# Editing a minibinder against an archaeal response regulator

The target is a response regulator from a Candidatus Woesearchaeota archaeon.

Target sequence: MDTKNQKKKVMVVDDEYAIRELIALTLEQEYDVIKAESGQDALNKIQNALNKINSAPDLIILDIMMPNMDGYQVCRLLKTNKETKMIPIIMLTAKHQNEDVRKAVDVEADEYITKPFEPEMLRKRVGAYFQLNTKIERRVFKYSKSIHYVKGRNENLLNYNH

Starting binder: SPTKEELEAVAEEQYREVKEAYGDNVLDEDGYLIDDPDLVPDGQETPADFLIRRMRRLAFMGYTDDELDFILDRVVELLRQ

Computed backbone of the complex, before any changes:
Amino acid sequence: MDTKNQKKKVMVVDDEYAIRELIALTLEQEYDVIKAESGQDALNKIQNALNKINSAPDLIILDIMMPNMDGYQVCRLLKTNKETKMIPIIMLTAKHQNEDVRKAVDVEADEYITKPFEPEMLRKRVGAYFQLNTKIERRVFKYSKSIHYVKGRNENLLNYNH
Amino acid sequence: SPTKEELEAVAEEQYREVKEAYGDNVLDEDGYLIDDPDLVPDGQETPADFLIRRMRRLAFMGYTDDELDFILDRVVELLRQ
Repeated sequence: MDTKNQKKKVMVVDDEYAIRELIALTLEQEYDVIKAESGQDALNKIQNALNKINSAPDLIILDIMMPNMDGYQVCRLLKTNKETKMIPIIMLTAKHQNEDVRKAVDVEADEYITKPFEPEMLRKRVGAYFQLNTKIERRVFKYSKSIHYVKGRNENLLNYNH
Repeated sequence: SPTKEELEAVAEEQYREVKEAYGDNVLDEDGYLIDDPDLVPDGQETPADFLIRRMRRLAFMGYTDDELDFILDRVVELLRQ
């Protein structure tokens, strides 16, 4: 089996069924979509994926407003765990508010998309993210010794060299 | 399109953020960004990874490749002073 043709894995975390399914439908032609209906469900699925070879998501799309465990809590937990901190997180935010931006910065989310969003725009942003991430890593690593691979080249979170 | 002065202000912000996070431990003794996870405490991303995240946010905000190059070059210049 040729492993260099594996689809990128994108996890979608949203408690609203209609939004979760819309995002999944938008992305499933190009990506392996992992759906989670809550913050806890997402954490459980990520933990299970870390126990399996090549199963962890390459990108997480994370809604902020969820009952019980909101997206800020999920992001904080993922970014403080060494096994998951390098997984990029795009947060889905309500309209631009200074408090929302400050909280997102405090939890070190990677990117933000403001709701409401057009599904095609989301698809293009996710694709551009994967392409852009590779360019950004190359740009920064010009100023480093780069002993090992740039993370954006490795499409599997668990496949990093050290 | 942002002016050079605006790009310099963005670079100074990135410089302040990385200095706040890492102090004097952003560059190695040869003046290169630290990118080896063994050279930072467990659970802490490297300065290179930190700057990758910052540059990604700027790219998402719409800065062009040339503008990102300018910003990063200026950040490294400030770090090397």

All structures and changes in binding described here are computed predictions, unconfirmed by measurement.

## The binder's long loop and second helix

Does Leu33→Ile with Arg53→His and Ala59→Leu improve on the starting binder, which serves as the first template? No, it is predicted to bind more poorly. In the template, Leu33 lies against target Tyr143, Arg53 forms a salt bridge with target Glu108, and Ala59 meets target Leu132. Histidine would probably weaken that charge pair, but the mutant cannot be placed reliably, leaving the cause open.

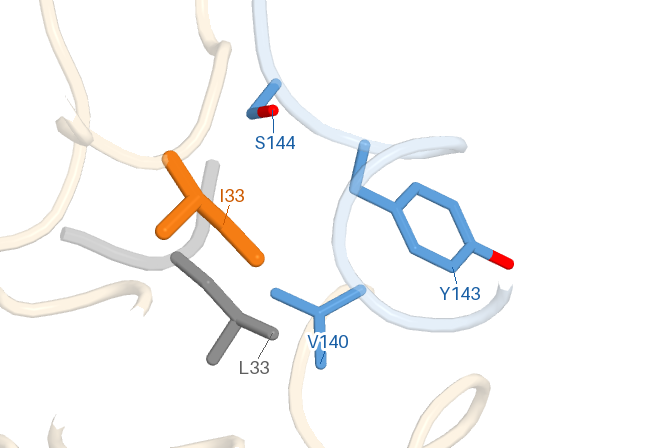
Leu33→Ile, with the old side chain gray, the new one orange, and target Val140, Tyr143 and Ser144 blue. Only one of the repeated predictions is pictured each time, with dashes for its possible hydrogen bonds; the text goes by what most predictions agree on, which may be fewer bonds.

Is the combination Asp38→Gly, Asp49→Ile and Leu51→Met affinity-enhancing, affinity-reducing or neutral? Affinity-reducing, by prediction, so the template stays. Beforehand, Asp49 rests on target Met86, Leu51 grazes target Val140, and Asp38 has no lasting target partner. The mutant's binding position is too uncertain to single out an edit.

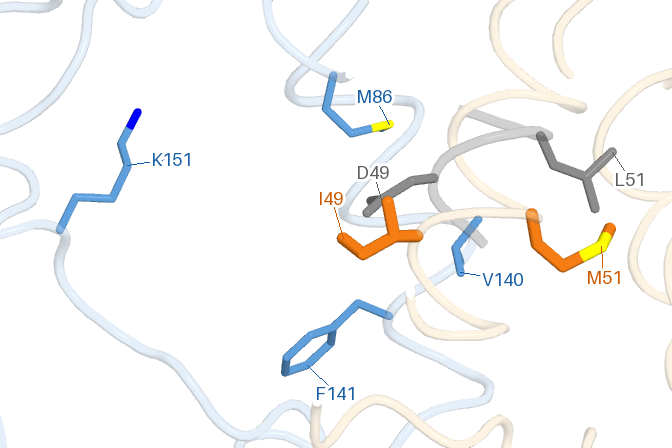
Asp49→Ile and Leu51→Met, with target Met86, Val140 and Phe141.

Is Ala48→Pro bad news for binding? No, good news: predicted binding rises greatly, and this mutant becomes the template. Alanine only brushes target Val140 and Phe141, whereas proline settles against the Phe141 ring. Binder Leu51, Ile52 and Arg53 also gain contacts with target Val140, Met86 and Lys85, respectively. Proline probably adds nonpolar contact while stiffening the start of the second helix.

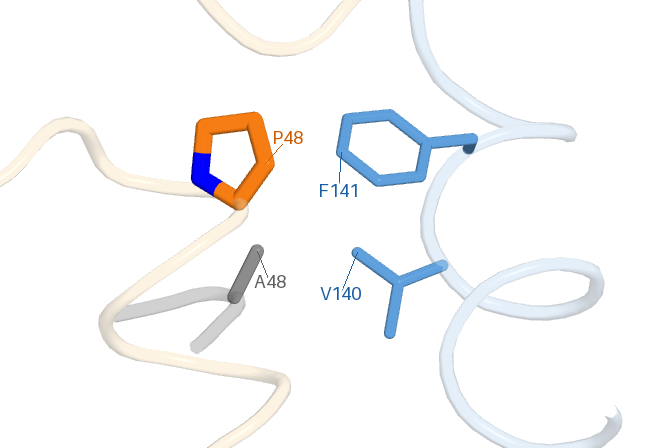
Ala48→Pro, with target Val140 and Phe141.

How does predicted affinity change with Tyr32→Glu, Glu45→Asp and Met55→Arg? It falls steeply, and the edits are dropped. The template sets Tyr32 along target Tyr143, Ser144 and Lys145, Glu45 against target Lys85, and Met55 against target Ile136. No dependable arrangement emerges for the mutant, so its contacts offer no explanation.

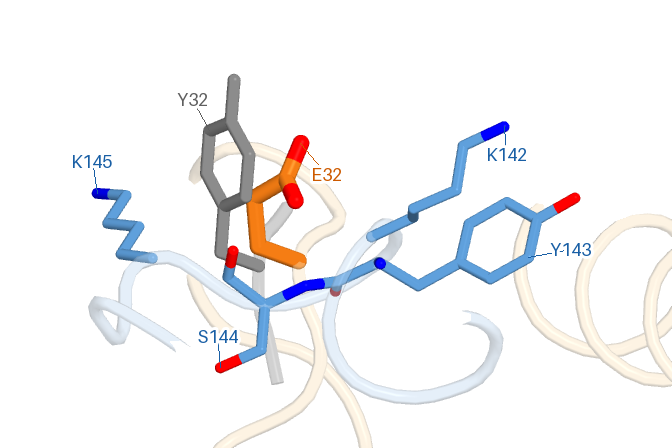
Tyr32→Glu, with target Tyr143, Ser144 and Lys145.

Do Leu33→Met, Arg56→Trp and Phe60→Arg leave binding unchanged? No, predicted binding goes far down, and the template stands. There, Leu33 contacts target Tyr143, Arg56 pairs with target Asp110 and hydrogen-bonds to the target's Met86 backbone, and Phe60 covers target Asp110, Glu111 and Tyr112. Tryptophan cannot form the salt bridge, which may contribute, although the mutant's placement is unresolved.

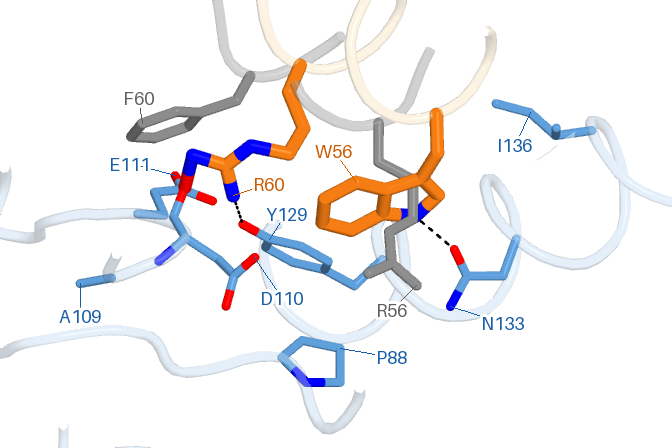
Arg56→Trp and Phe60→Arg, with target Pro88, Asp110, Glu111 and Ile136.

Would Glu45→Asp with Pro48→Gly disrupt binding? Yes, modelled binding is badly disrupted, and neither edit is kept. Asp45 forms a salt bridge with target Lys85, which glutamate simply leans on. Gly48, however, gives up target Phe141 and only skims Val140, while binder Leu51, Ile52 and Arg53 also lose contacts. This fits a need for proline's rigid ring, though the edits are not separated.

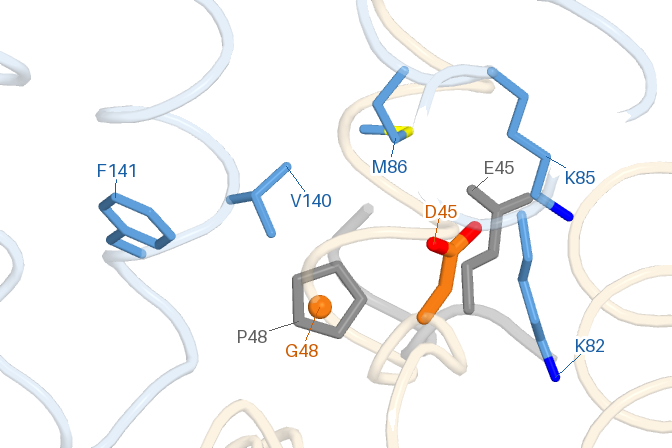
Glu45→Asp and Pro48→Gly, with target Lys85, Val140 and Phe141.

## The target's stretch from Lys135 to Lys145

Does Met55→Arg alone give a better binder than the template? No, it gives a much poorer one in the prediction, and is set aside. Methionine offers target Ile136 a flexible, nonpolar partner. A charge may be hard to accommodate in this template, but there is no trustworthy model of the mutant complex to show it.

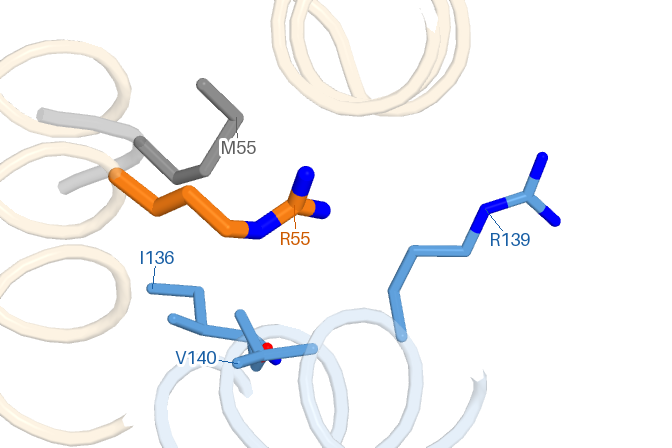
Met55→Arg, with target Ile136, Arg139 and Val140.

Does Tyr32→Glu with Asp65→Val count as affinity-enhancing, affinity-reducing or neutral? Affinity-enhancing, as computed, and both edits join the template. Glu32 keeps tyrosine's contacts with target Tyr143 and Lys145 but no longer rests on Ser144. Val65 lies against target Lys135, replacing a salt bridge. Elsewhere, binder Leu33 reaches target Ser144, Arg56 pairs with target Glu137, and Phe60 meets target Val105. An acid may suit the positive Lys145, and valine the hydrocarbon stem of Lys135, but neither edit can be credited alone.

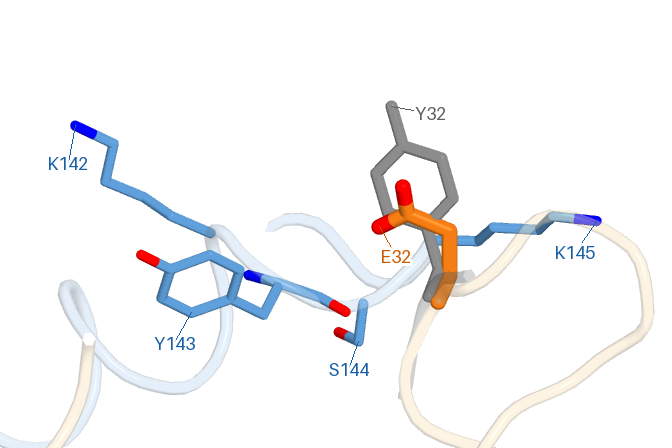
Tyr32→Glu, with target Lys142, Tyr143, Ser144 and Lys145.

Is Met55→Arg bad news on this updated template? Yes, predicted binding suffers heavily, so methionine stays. Arginine retains the contact with target Ile136, hydrogen-bonds to its backbone and reaches target Arg139. Binder Arg56 gains contact with Ile136 as Ile52 loses it, and Leu33 leaves target Ser144. Neighbouring positive charges might offset the new hydrogen bond, but the contacts do not settle this.

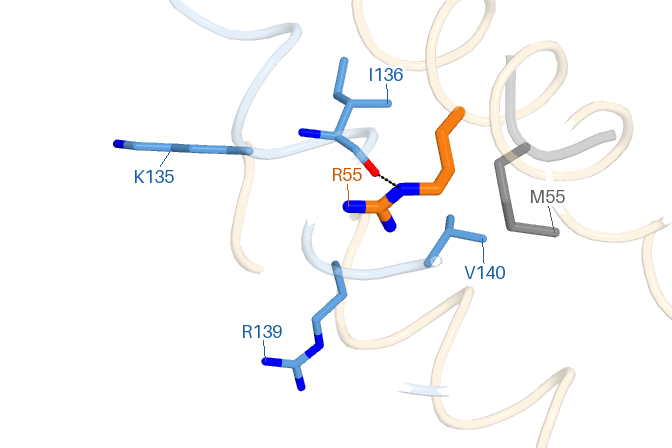
Met55→Arg, with target Lys135, Ile136 and Arg139.

## The second helix, facing target Val105, Tyr112 and Ile136

What happens to predicted affinity with Asp49→Glu, Met55→Arg and Arg57→Phe? It falls sharply, leaving the template as it is. Glu49 still meets target Met86, and Arg55 again adds a bond to the target's Ile136 backbone and contact with Arg139. Phe57 loses arginine's faint contact with target Val105 and Glu108. Among other losses, binder Glu45 gives up the salt bridge it has in the template with target Lys85, a possible contributor.

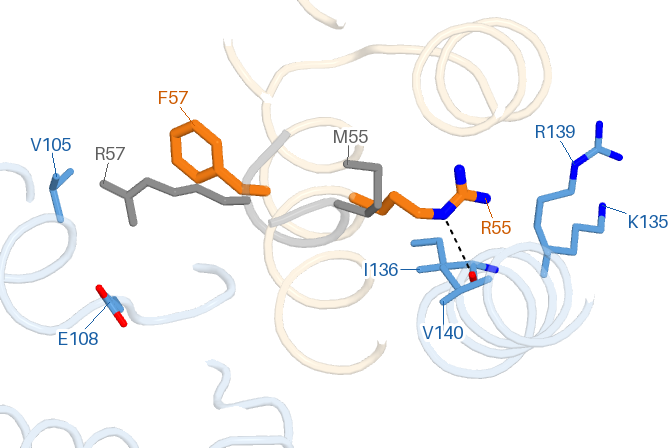
Met55→Arg and Arg57→Phe, with target Val105, Glu108, Ile136 and Arg139.

Does Arg57→Phe with Phe60→Thr leave binding unchanged? No, computed binding drops a long way, and the pair is discarded. Phe57 again finds no stable target partner. Where Phe60 spans target Val105, Asp110, Glu111 and Tyr112, threonine reaches only Asp110, suggesting that it is too small for this surface.

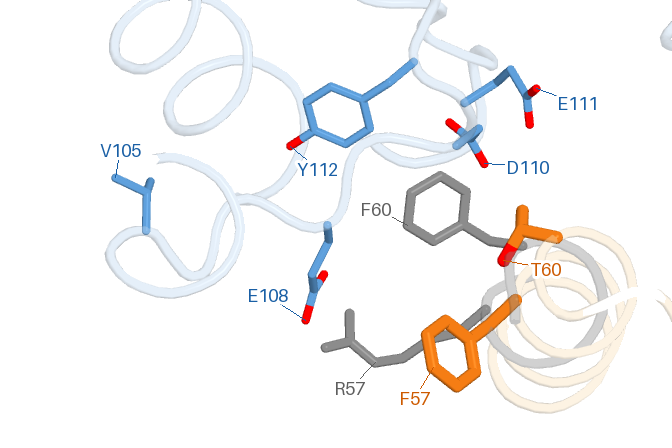
Phe60→Thr and Arg57→Phe, with target Val105, Asp110, Glu111 and Tyr112.

Would Val18→Ile with Met55→Arg disrupt binding? Yes, severe disruption is predicted, and the template is retained. Binder position 18, in the first helix, has no persistent target contact with either side chain. Arg55 engages target Ile136 and Arg139 as before, and binder Ile52 again loses Ile136. Phe60 gains target Tyr129, apparently without compensating.

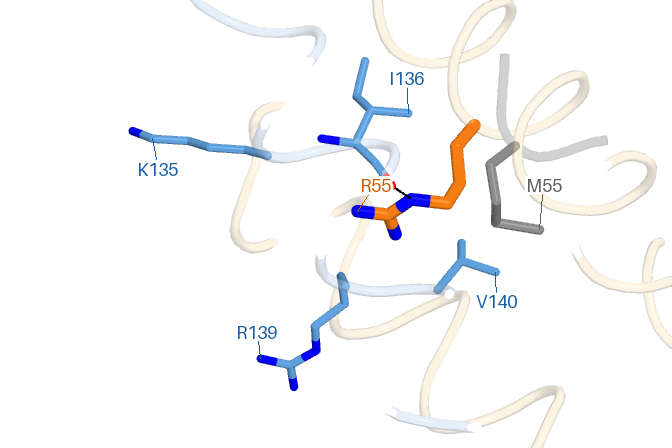
Met55→Arg, with target Lys135, Ile136, Arg139 and Val140.

Is the mutant carrying Phe60→Leu and Arg80→Lys a better binder than the template? No, it is expected to be far poorer and is not adopted. Leu60 keeps target Glu111 but trades Val105, Asp110 and Tyr112 for Ile90, Tyr129 and a hydrogen bond from its own backbone to Arg125. Lys80 loses a glancing contact with target Tyr143, and binder Arg53 no longer rests on target Lys85. A flat ring may fit position 60 better than a branched chain, though that edit is not isolated.

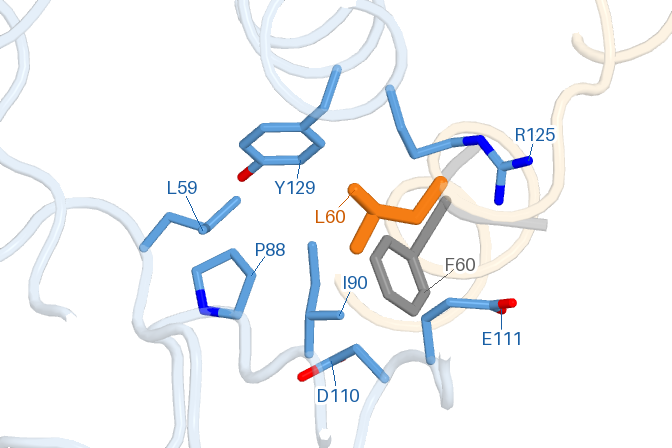
Phe60→Leu, with the old binder overlaid on the new pose, and target Ile90, Glu111, Arg125 and Tyr129.

Is Met55→Phe affinity-enhancing, affinity-reducing or neutral? Strongly affinity-reducing in the prediction, so it is not kept. The ring hardly reaches target Ile136, where methionine sits closely. Binder Arg56 loses its bonds to target Asn133 and Glu137, and Phe60 loses target Val105. Being nonpolar seems insufficient here, perhaps because a rigid ring unsettles its neighbours.

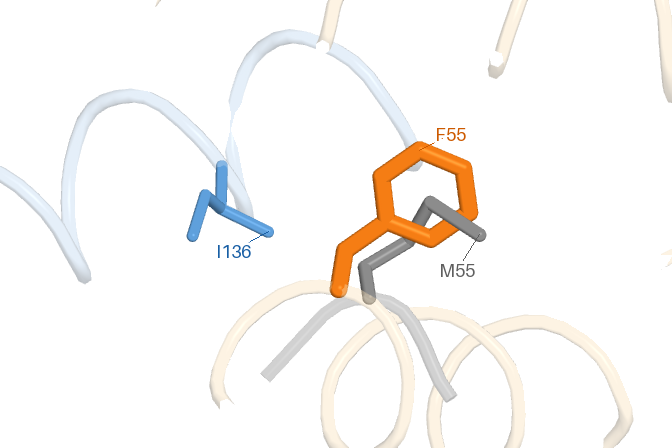
Met55→Phe, with target Ile136.

Are Glu45→Asp, Met55→Arg and Arg57→Phe together bad news for binding? No, good news: predicted binding rises, and all three enter the template. Asp45 preserves the salt bridge to target Lys85, while Phe57 grazes target Val105 but no longer Glu108. Arg55 bonds to the backbone of target Ile136 and lies against it and Arg139, just as in mutants that fare much worse. Each edit also appears in a losing mutant, so the benefit seems to depend on the combination, and the contacts do not explain it.

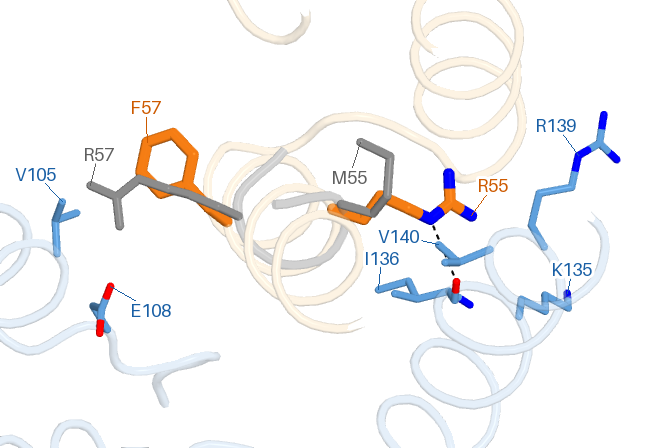
Met55→Arg and Arg57→Phe, with target Val105, Glu108, Ile136 and Arg139.

## The whole interface

The best design carries Tyr32→Glu, Glu45→Asp, Ala48→Pro, Met55→Arg, Arg57→Phe and Asp65→Val. Its interface is confidently modelled, and it is predicted to bind far better than the starting binder.

Final binder: SPTKEELEAVAEEQYREVKEAYGDNVLDEDGELIDDPDLVPDGQDTPPDFLIRRRRFLAFMGYTVDELDFILDRVVELLRQ

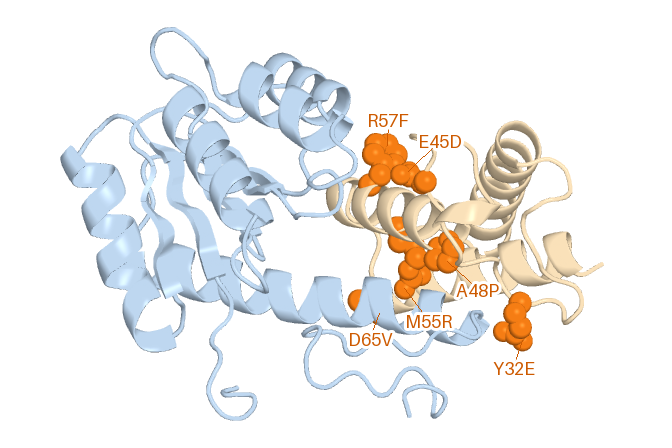
The final complex, with the target pale blue, the binder pale orange, and side chains that differ from the start as orange spheres.

What does this target want from a binder? The predictions favor a nonpolar centre, with binder Pro48, Leu51, Ile52, Leu68, Leu72 and Val76 covering target Ile136, Val140, Phe141 and Tyr143. Pro48 has the clearest support, since it helps on its own. Binder position 60 appears to prefer a broad aromatic ring across target Val105 and Asp110 to Tyr112.

Around that centre, the models favor complementary charges: binder acids at 28, 30 and 32 near target Lys145, at 45 near Lys85, and at 69 and 73 near Arg139. Binder Arg53 and Arg56 pair with target Glu108 and Glu137, and the Leu33 backbone bonds to that of target Tyr143. Several of these positions are never varied, so their importance is inferred from structure.

The predictions argue against phenylalanine at binder position 55 and, on the weaker evidence of combined edits, glycine at 48, tryptophan at 56 and replacing Phe60. Arg55 is favored only alongside Asp45 and Phe57, and is best avoided as a lone edit despite its extra hydrogen bond.